# Side-chain chemistry at a nanobody interface with a DUF1934 protein

The site considered here, on a DUF1934 domain-containing protein from Abiotrophia, mixes aromatic and aliphatic side chains with carboxylates and amides across a set of strands and loops. A binder must cover the nonpolar surface while compensating the polar groups for any water they lose. All structures and outcomes described here come from computation, and none from experiment.

Target sequence: MRRVSIDLQVEQQIIYPDSQQVERYDHKTQAVLLELESFTKLTYQNLNQEPVEVKWLPQADGSTQIQVSQAQGILLFVPNQETTTSYQTPQGSWTLSVHTQHLHWHFEPADQPGKTRYALTIDYQLKNDQELLGNYRFRLIYVA

Starting nanobody: EVQLVESGGGLVQAGGSLRLSCVASGIRHSRTIMAWYRQPPGNERDWVATIRKEKLEYADSVKGRFTVSRDNAKNTLYLQMNSLEPEDTATYYCWDLLRMIWGQGTLVTVSS

A model of the two together, with the target as the first chain:
């Protein structure tokens, strides 16, 4: 069991289907990392200073799913699968499909002894009623 | 850094009208889903309206009084607010689903 404050690099790319133009968003923030036997959780603030929770969910088949929670909704990333999310409003909700194209996380020794460098990369698509809205790459990078 | 910038808020008398604008800085994207939310003083952020392509949805509390529209050439989302009531007093935010970002908000105060 470990709870530590870490420096987190957050990277996001959006590739627009109509124009093939790419927007990139990189920022560094402080995050709280919680490592438990059953799961790992990372909490940070986004560019709007709202909390984001990223949760690593080990599965019985040895795979890992990633859940990203924000005030407006929850994204679940299951390797090579499509999941559905609903953004909740007082007057209704809207439904998105999240297709996880690639989910990879990498571990390597850090420069500092006893520490590990982690990199999580998720490539996914957002769809509404089967219409592709965009292609995304989401990355988290930290040393702990 | 991409931002959404709301404008057009201010002080208005009950029964009056106001038009809010939300301008996105960055690459224009015609497929995004955009919404207006509002946060009354001391309360949670409430959904007001959503635009998805040509489909519009409104909260029951604003139907018939508020109209959302979008000018894709100017990368701008609008909220026309008519027949304003004191209960409409709030900070109004626009939301861009594809970028998962909020604007900074614009304050609307409706006096009795």

Residues are numbered sequentially along each chain, without an antibody numbering scheme. Each variant mutates the best binder so far, called the incumbent, and is compared with it.

## CDR3 and CDR1 around target Tyr16

The first mutation, p.Leu98Phe, replaces a CDR3 leucine that packs against target Tyr16 and Leu133 and whose backbone hydrogen-bonds to target Tyr136. It is expected to weaken binding. The variant has no reliable pose, but a rigid ring may fit this space less well than a branched chain.

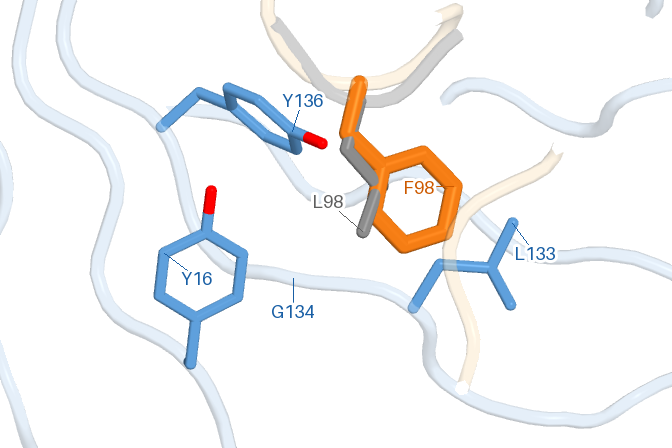
The p.Leu98Phe site with target Tyr16, Leu133 and Tyr136, showing the old side chain in gray, the new one in orange and target residues in blue. The close-ups each come from a single predicted structure, whose polar contacts are dashed; the text counts only contacts that most of the models share.

In CDR1, p.His29Thr and p.Arg31Lys are made together. His29 rests on target Tyr16, while Arg31 forms salt bridges with target Asp18 and Glu131 and a hydrogen bond to the Leu132 backbone. Probably, the pair leaves the binder holding the target less tightly. Its placement is uncertain. Lysine keeps the charge but lacks arginine's broad hydrogen-bonding group, although either mutation could be responsible.

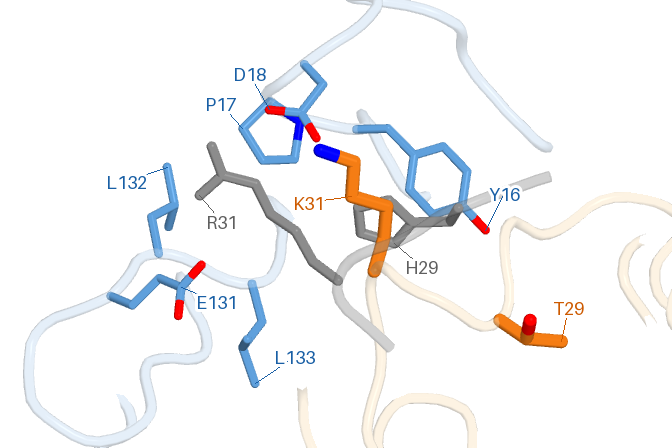
The p.His29Thr and p.Arg31Lys variant laid onto the earlier pose, near target Tyr16, Asp18 and Glu131.

The mutation p.Arg99Val removes a CDR3 side chain that pairs with target Glu23 and hydrogen-bonds to target Tyr16 and Tyr25. Swapping in valine is predicted to make a weaker binder. No dependable pose emerges, but a short hydrocarbon can supply neither the charge nor the hydrogen bonds, which plausibly explains the loss.

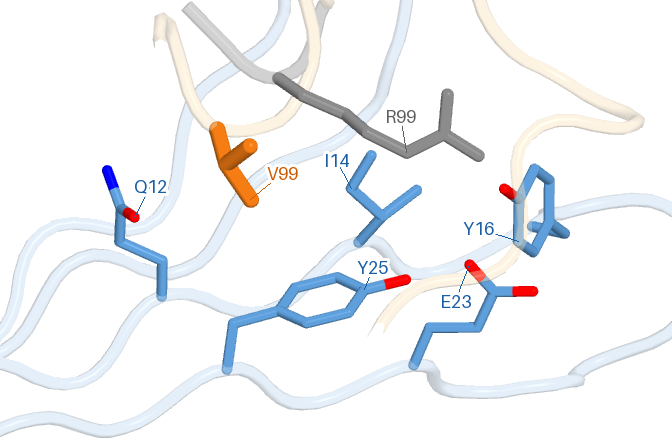
The p.Arg99Val site with target Tyr16, Glu23 and Tyr25.

Next door, Met100 packs against target Leu75. Applied to this binder, p.Met100Gln yields tighter predicted binding, and the variant becomes the incumbent. Gln100 hydrogen-bonds to target Gln70, suggesting that an amide suits this partly polar spot better than a thioether of similar length.

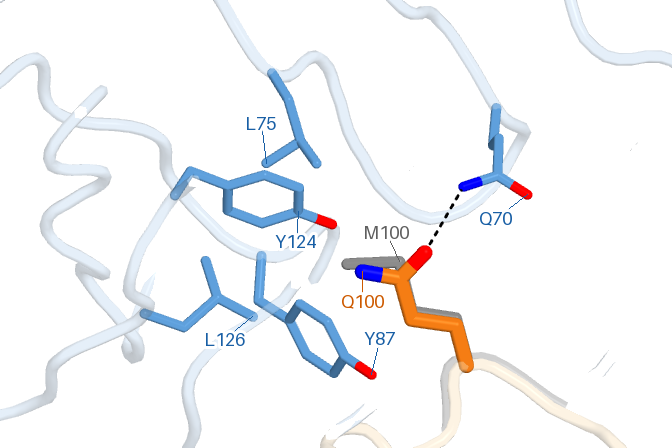
The p.Met100Gln site with target Gln70 and Leu75.

## The CDR loops around target Trp94 and Tyr87

The next variant combines p.His29Thr and p.Arg31Lys with p.Arg52Leu and p.Lys55Arg in CDR2. In the incumbent, His29 touches target Tyr16 and Pro17, and Arg31 bridges Asp18 and Glu131. Arg52 packs on target Trp94, hydrogen-bonds to Asn128 and pairs with Glu131, whereas Lys55 only grazes Trp94. Predicted binding trails that of the incumbent. The pose is unresolved, and because the CDR1 pair has already fared poorly, the CDR2 mutations cannot be singled out.

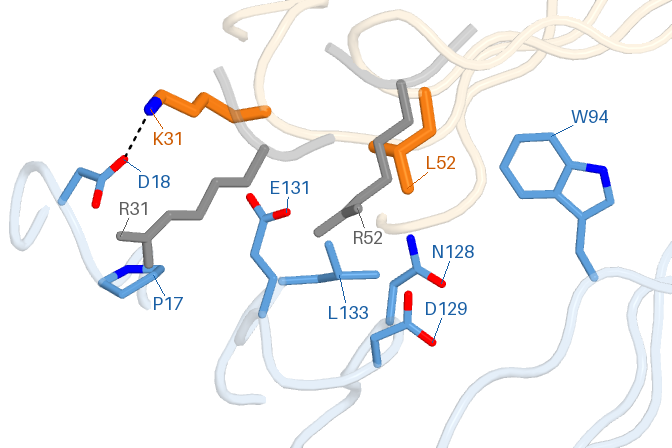
The p.Arg52Leu and p.Arg31Lys sites with target Asp18, Trp94, Asn128 and Glu131.

Another variant alters only those CDR2 positions, through p.Arg52Phe and p.Lys55Arg, again replacing the arginine that engages target Trp94, Asn128 and Glu131 and the lysine beside Trp94. Against the incumbent, its computed binding is judged worse. No pose is well supported. Losing the polar contacts of Arg52 may be costly with these particular neighbors, but the two mutations are not separated.

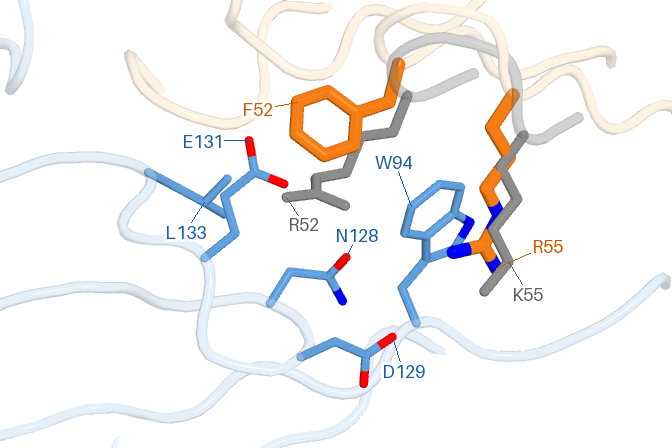
The p.Arg52Phe and p.Lys55Arg sites with target Trp94, Asn128 and Glu131.

In CDR1, Ile33 lies against target Trp94 and Asn128. The mutation p.Ile33Leu is expected to weaken binding. The complex cannot be placed with confidence, but since the two residues are isomers, the position of the branch probably matters, either for packing or for the binder's local conformation.

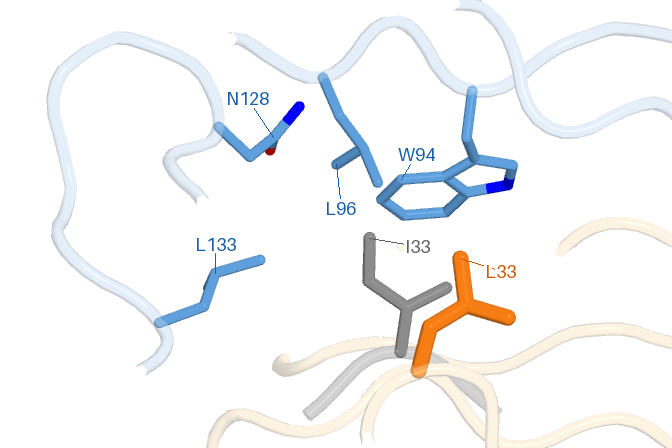
The p.Ile33Leu site with target Trp94 and Asn128.

In CDR3, p.Leu97Phe replaces a leucine that contacts target Tyr87 and Leu96. The variant probably binds less tightly. It lacks a trustworthy pose, and the earlier contacts do not explain why a ring should fare poorly beside these hydrophobic partners.

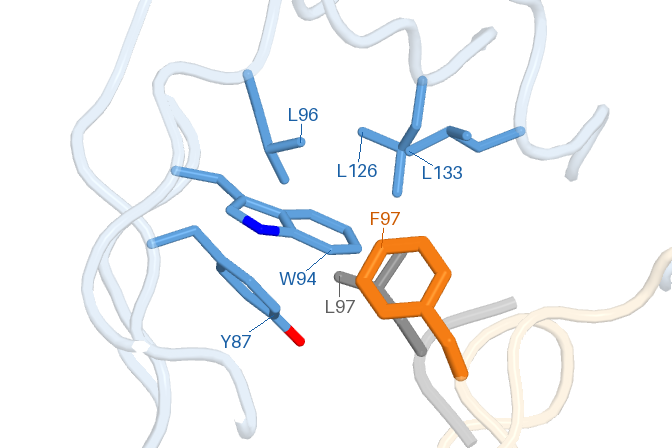
The p.Leu97Phe site with target Tyr87 and Leu96.

The mutations p.Trp95Thr and p.Leu98Gly change two CDR3 residues, Trp95, which covers target Gln72 and Tyr87, and Leu98, which meets target Ile14, Tyr16 and Leu133. Swapping in both is predicted to leave a far weaker binder. No convincing pose remains. Much nonpolar surface is removed at once, and glycine may also loosen the backbone that bonds to target Tyr136.

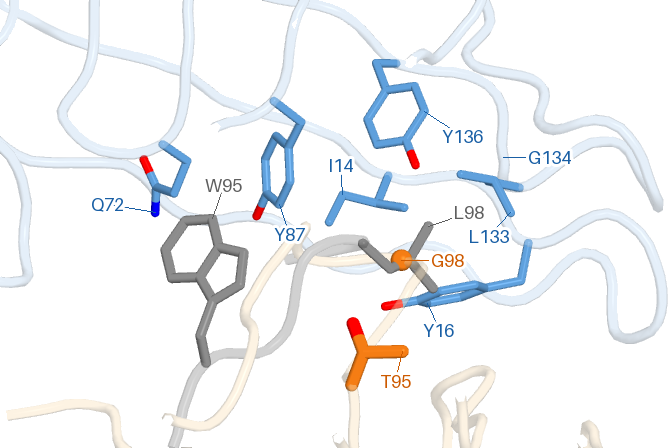
The p.Trp95Thr and p.Leu98Gly sites with target Tyr16, Gln72, Tyr87 and Leu133.

A broader variant joins p.His29Arg, p.Arg31Pro, p.Ile33Lys and p.Leu97Phe. The original residues contact, respectively, target Tyr16 and Pro17, Asp18 and Glu131, Trp94 and Asn128, and Tyr87 and Leu96. Together the mutations yield a much looser binder in the model, with no settled pose. Proline cannot make the salt bridges, and lysine brings a charge to a packing position, but the individual costs are unknown.

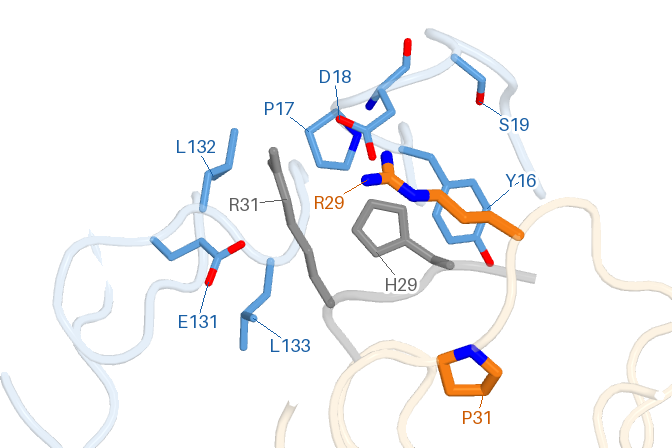
The p.His29Arg and p.Arg31Pro sites, with the variant laid onto the earlier pose, near target Tyr16, Asp18 and Glu131.

## CDR2 and target Glu131

The mutations p.Arg28Ile, p.Arg52Phe, p.Lys53Tyr and p.Glu57Leu are introduced together. Arg28 in CDR1 has no persistent partner. Arg52 engages target Trp94, Asn128 and Glu131, Lys53 also pairs with Glu131, and Glu57 brushes Ser93 and Trp94. Predicted binding far surpasses that of the incumbent, and all four are carried forward.

Phe52 packs on target Trp94 and Asn128, Leu57 covers Gln91, Gly92 and Trp94, and Tyr53 both packs against and hydrogen-bonds to Glu131. Ile28 makes no steady contact. The likely gain is a more nonpolar cover for Trp94 that still leaves Glu131 a polar partner. Phe52 also appeared in a losing variant, so its value may depend on its neighbors, and no single mutation can claim the credit.

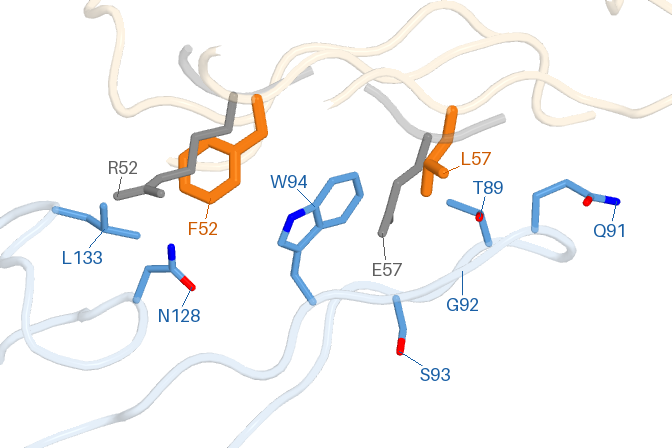
The p.Arg52Phe and p.Glu57Leu sites with target Gln91, Gly92, Trp94 and Asn128.

The following variant carries p.His29Thr, p.Arg31Lys, p.Tyr53Lys and p.Lys55Arg. Beforehand, His29 touches target Tyr16, Arg31 pairs with Asp18 and packs on Pro17 and Leu133, Tyr53 engages Glu131, and Lys55 rests on Trp94. Its computed binding is judged far worse than the incumbent's. Thr29 loses contact, Arg55 stays on target Trp94, Lys31 pairs with Asp18 and Glu131, and Lys53 also pairs with Glu131. Salt bridges thus seem a poor substitute for the packing given up at positions 29, 31 and 53.

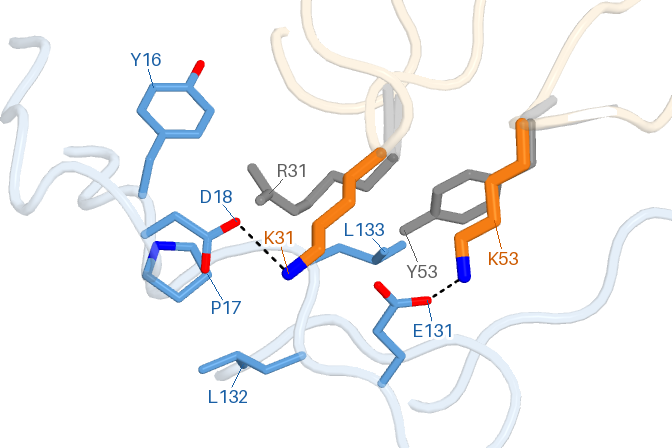
The p.Arg31Lys and p.Tyr53Lys sites with target Pro17, Asp18, Glu131 and Leu133.

## Contacts with target Tyr87, Trp94 and Asp18

In the incumbent, Leu97 packs on target Tyr87. The mutation p.Leu97Tyr is expected to improve binding and is retained. Tyr97 reaches both Tyr87 and Leu96 of the target, while binder Ile33 loses touch with target Trp94. Broader packing may help, but phenylalanine fared worse here before CDR2 changed. Either the hydroxyl or the new background could account for the difference, and no hydrogen bond is seen to settle it.

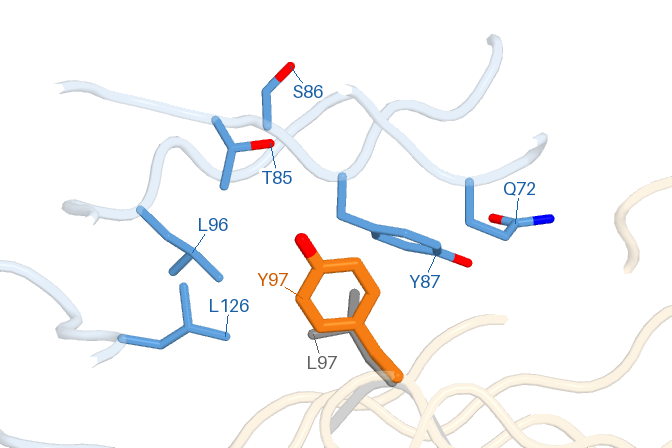
The p.Leu97Tyr site with target Tyr87 and Leu96.

Tested alone, p.Lys55Arg replaces the lysine lying on target Trp94. The variant probably binds about as tightly as the incumbent, which stays in place. Arg55 keeps that packing and adds a hydrogen bond to the target Ser93 backbone, but binder Leu57 loses contact with target Gln91, so the changes may cancel.

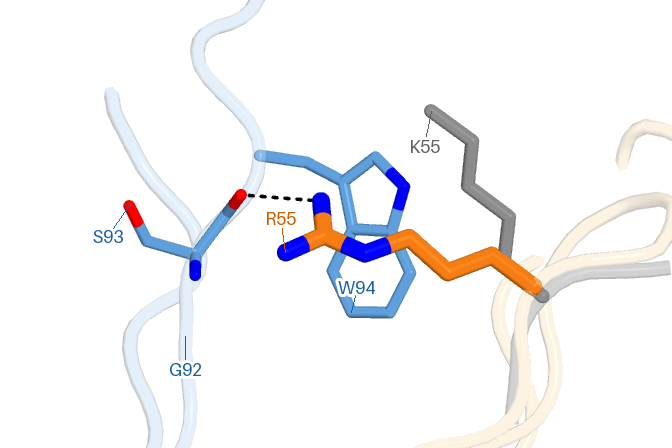
The p.Lys55Arg site with target Ser93 and Trp94.

The mutations p.His29Asn and p.Leu56Ile replace a histidine that packs on target Tyr16 and hydrogen-bonds to Asp18, and a CDR2 leucine with no lasting target contact. Swapping in the pair is predicted to give a stronger binder, and both are kept. Asn29 merely skims target Asp18, and Ile56 has no steady partner, so direct contacts do not explain the gain. Binder Val2 now meets target Glu23 and Phe52 reaches Leu133, hinting at a small repositioning.

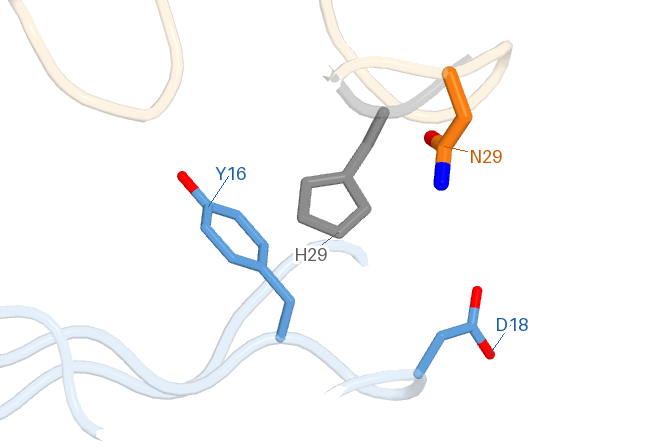
The p.His29Asn site with target Tyr16 and Asp18.

## The interface as a whole

This last incumbent is the best design overall, with a confidently modelled interface and far better predicted binding than the start. It carries p.Arg28Ile, p.His29Asn, p.Arg52Phe, p.Lys53Tyr, p.Leu56Ile, p.Glu57Leu, p.Leu97Tyr and p.Met100Gln.

Final nanobody: EVQLVESGGGLVQAGGSLRLSCVASGIINSRTIMAWYRQPPGNERDWVATIFYEKILYADSVKGRFTVSRDNAKNTLYLQMNSLEPEDTATYYCWDYLRQIWGQGTLVTVSS

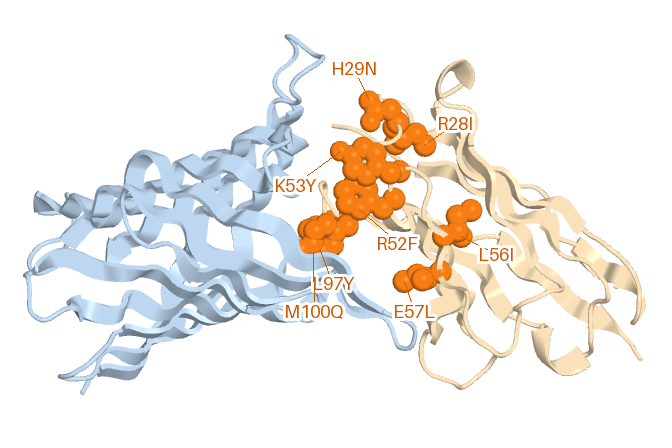
The final complex, with the target in pale blue, the binder in pale orange and side chains that differ from the start as orange spheres.

The predictions favor aromatic and aliphatic cover for target Trp94 and Tyr87. Binder Phe52 and Leu57 serve the former, introduced alongside Tyr53 at target Glu131, while Ile33, Trp95 and Tyr97 serve the latter. Leu98 suits the space between target Tyr16 and Leu133, and framework Trp47 covers target Thr89 to Gln91.

They also favor arginine at binder position 31, facing target Asp18 and Glu131, and at 99, facing Glu23. Glutamine is preferred to methionine at 100, although in the final model it bonds through its backbone to target Asn48 rather than to Gln70. Position 55 accepts lysine or arginine, and position 29 need not pack on target Tyr16.

The changes to avoid, on these predictions, are phenylalanine at 98, leucine at 33, valine at 99, shrinking 95 and 98 together, and combining Thr29 with Lys31. Added salt bridges appear to be of little value when they come at the expense of packing.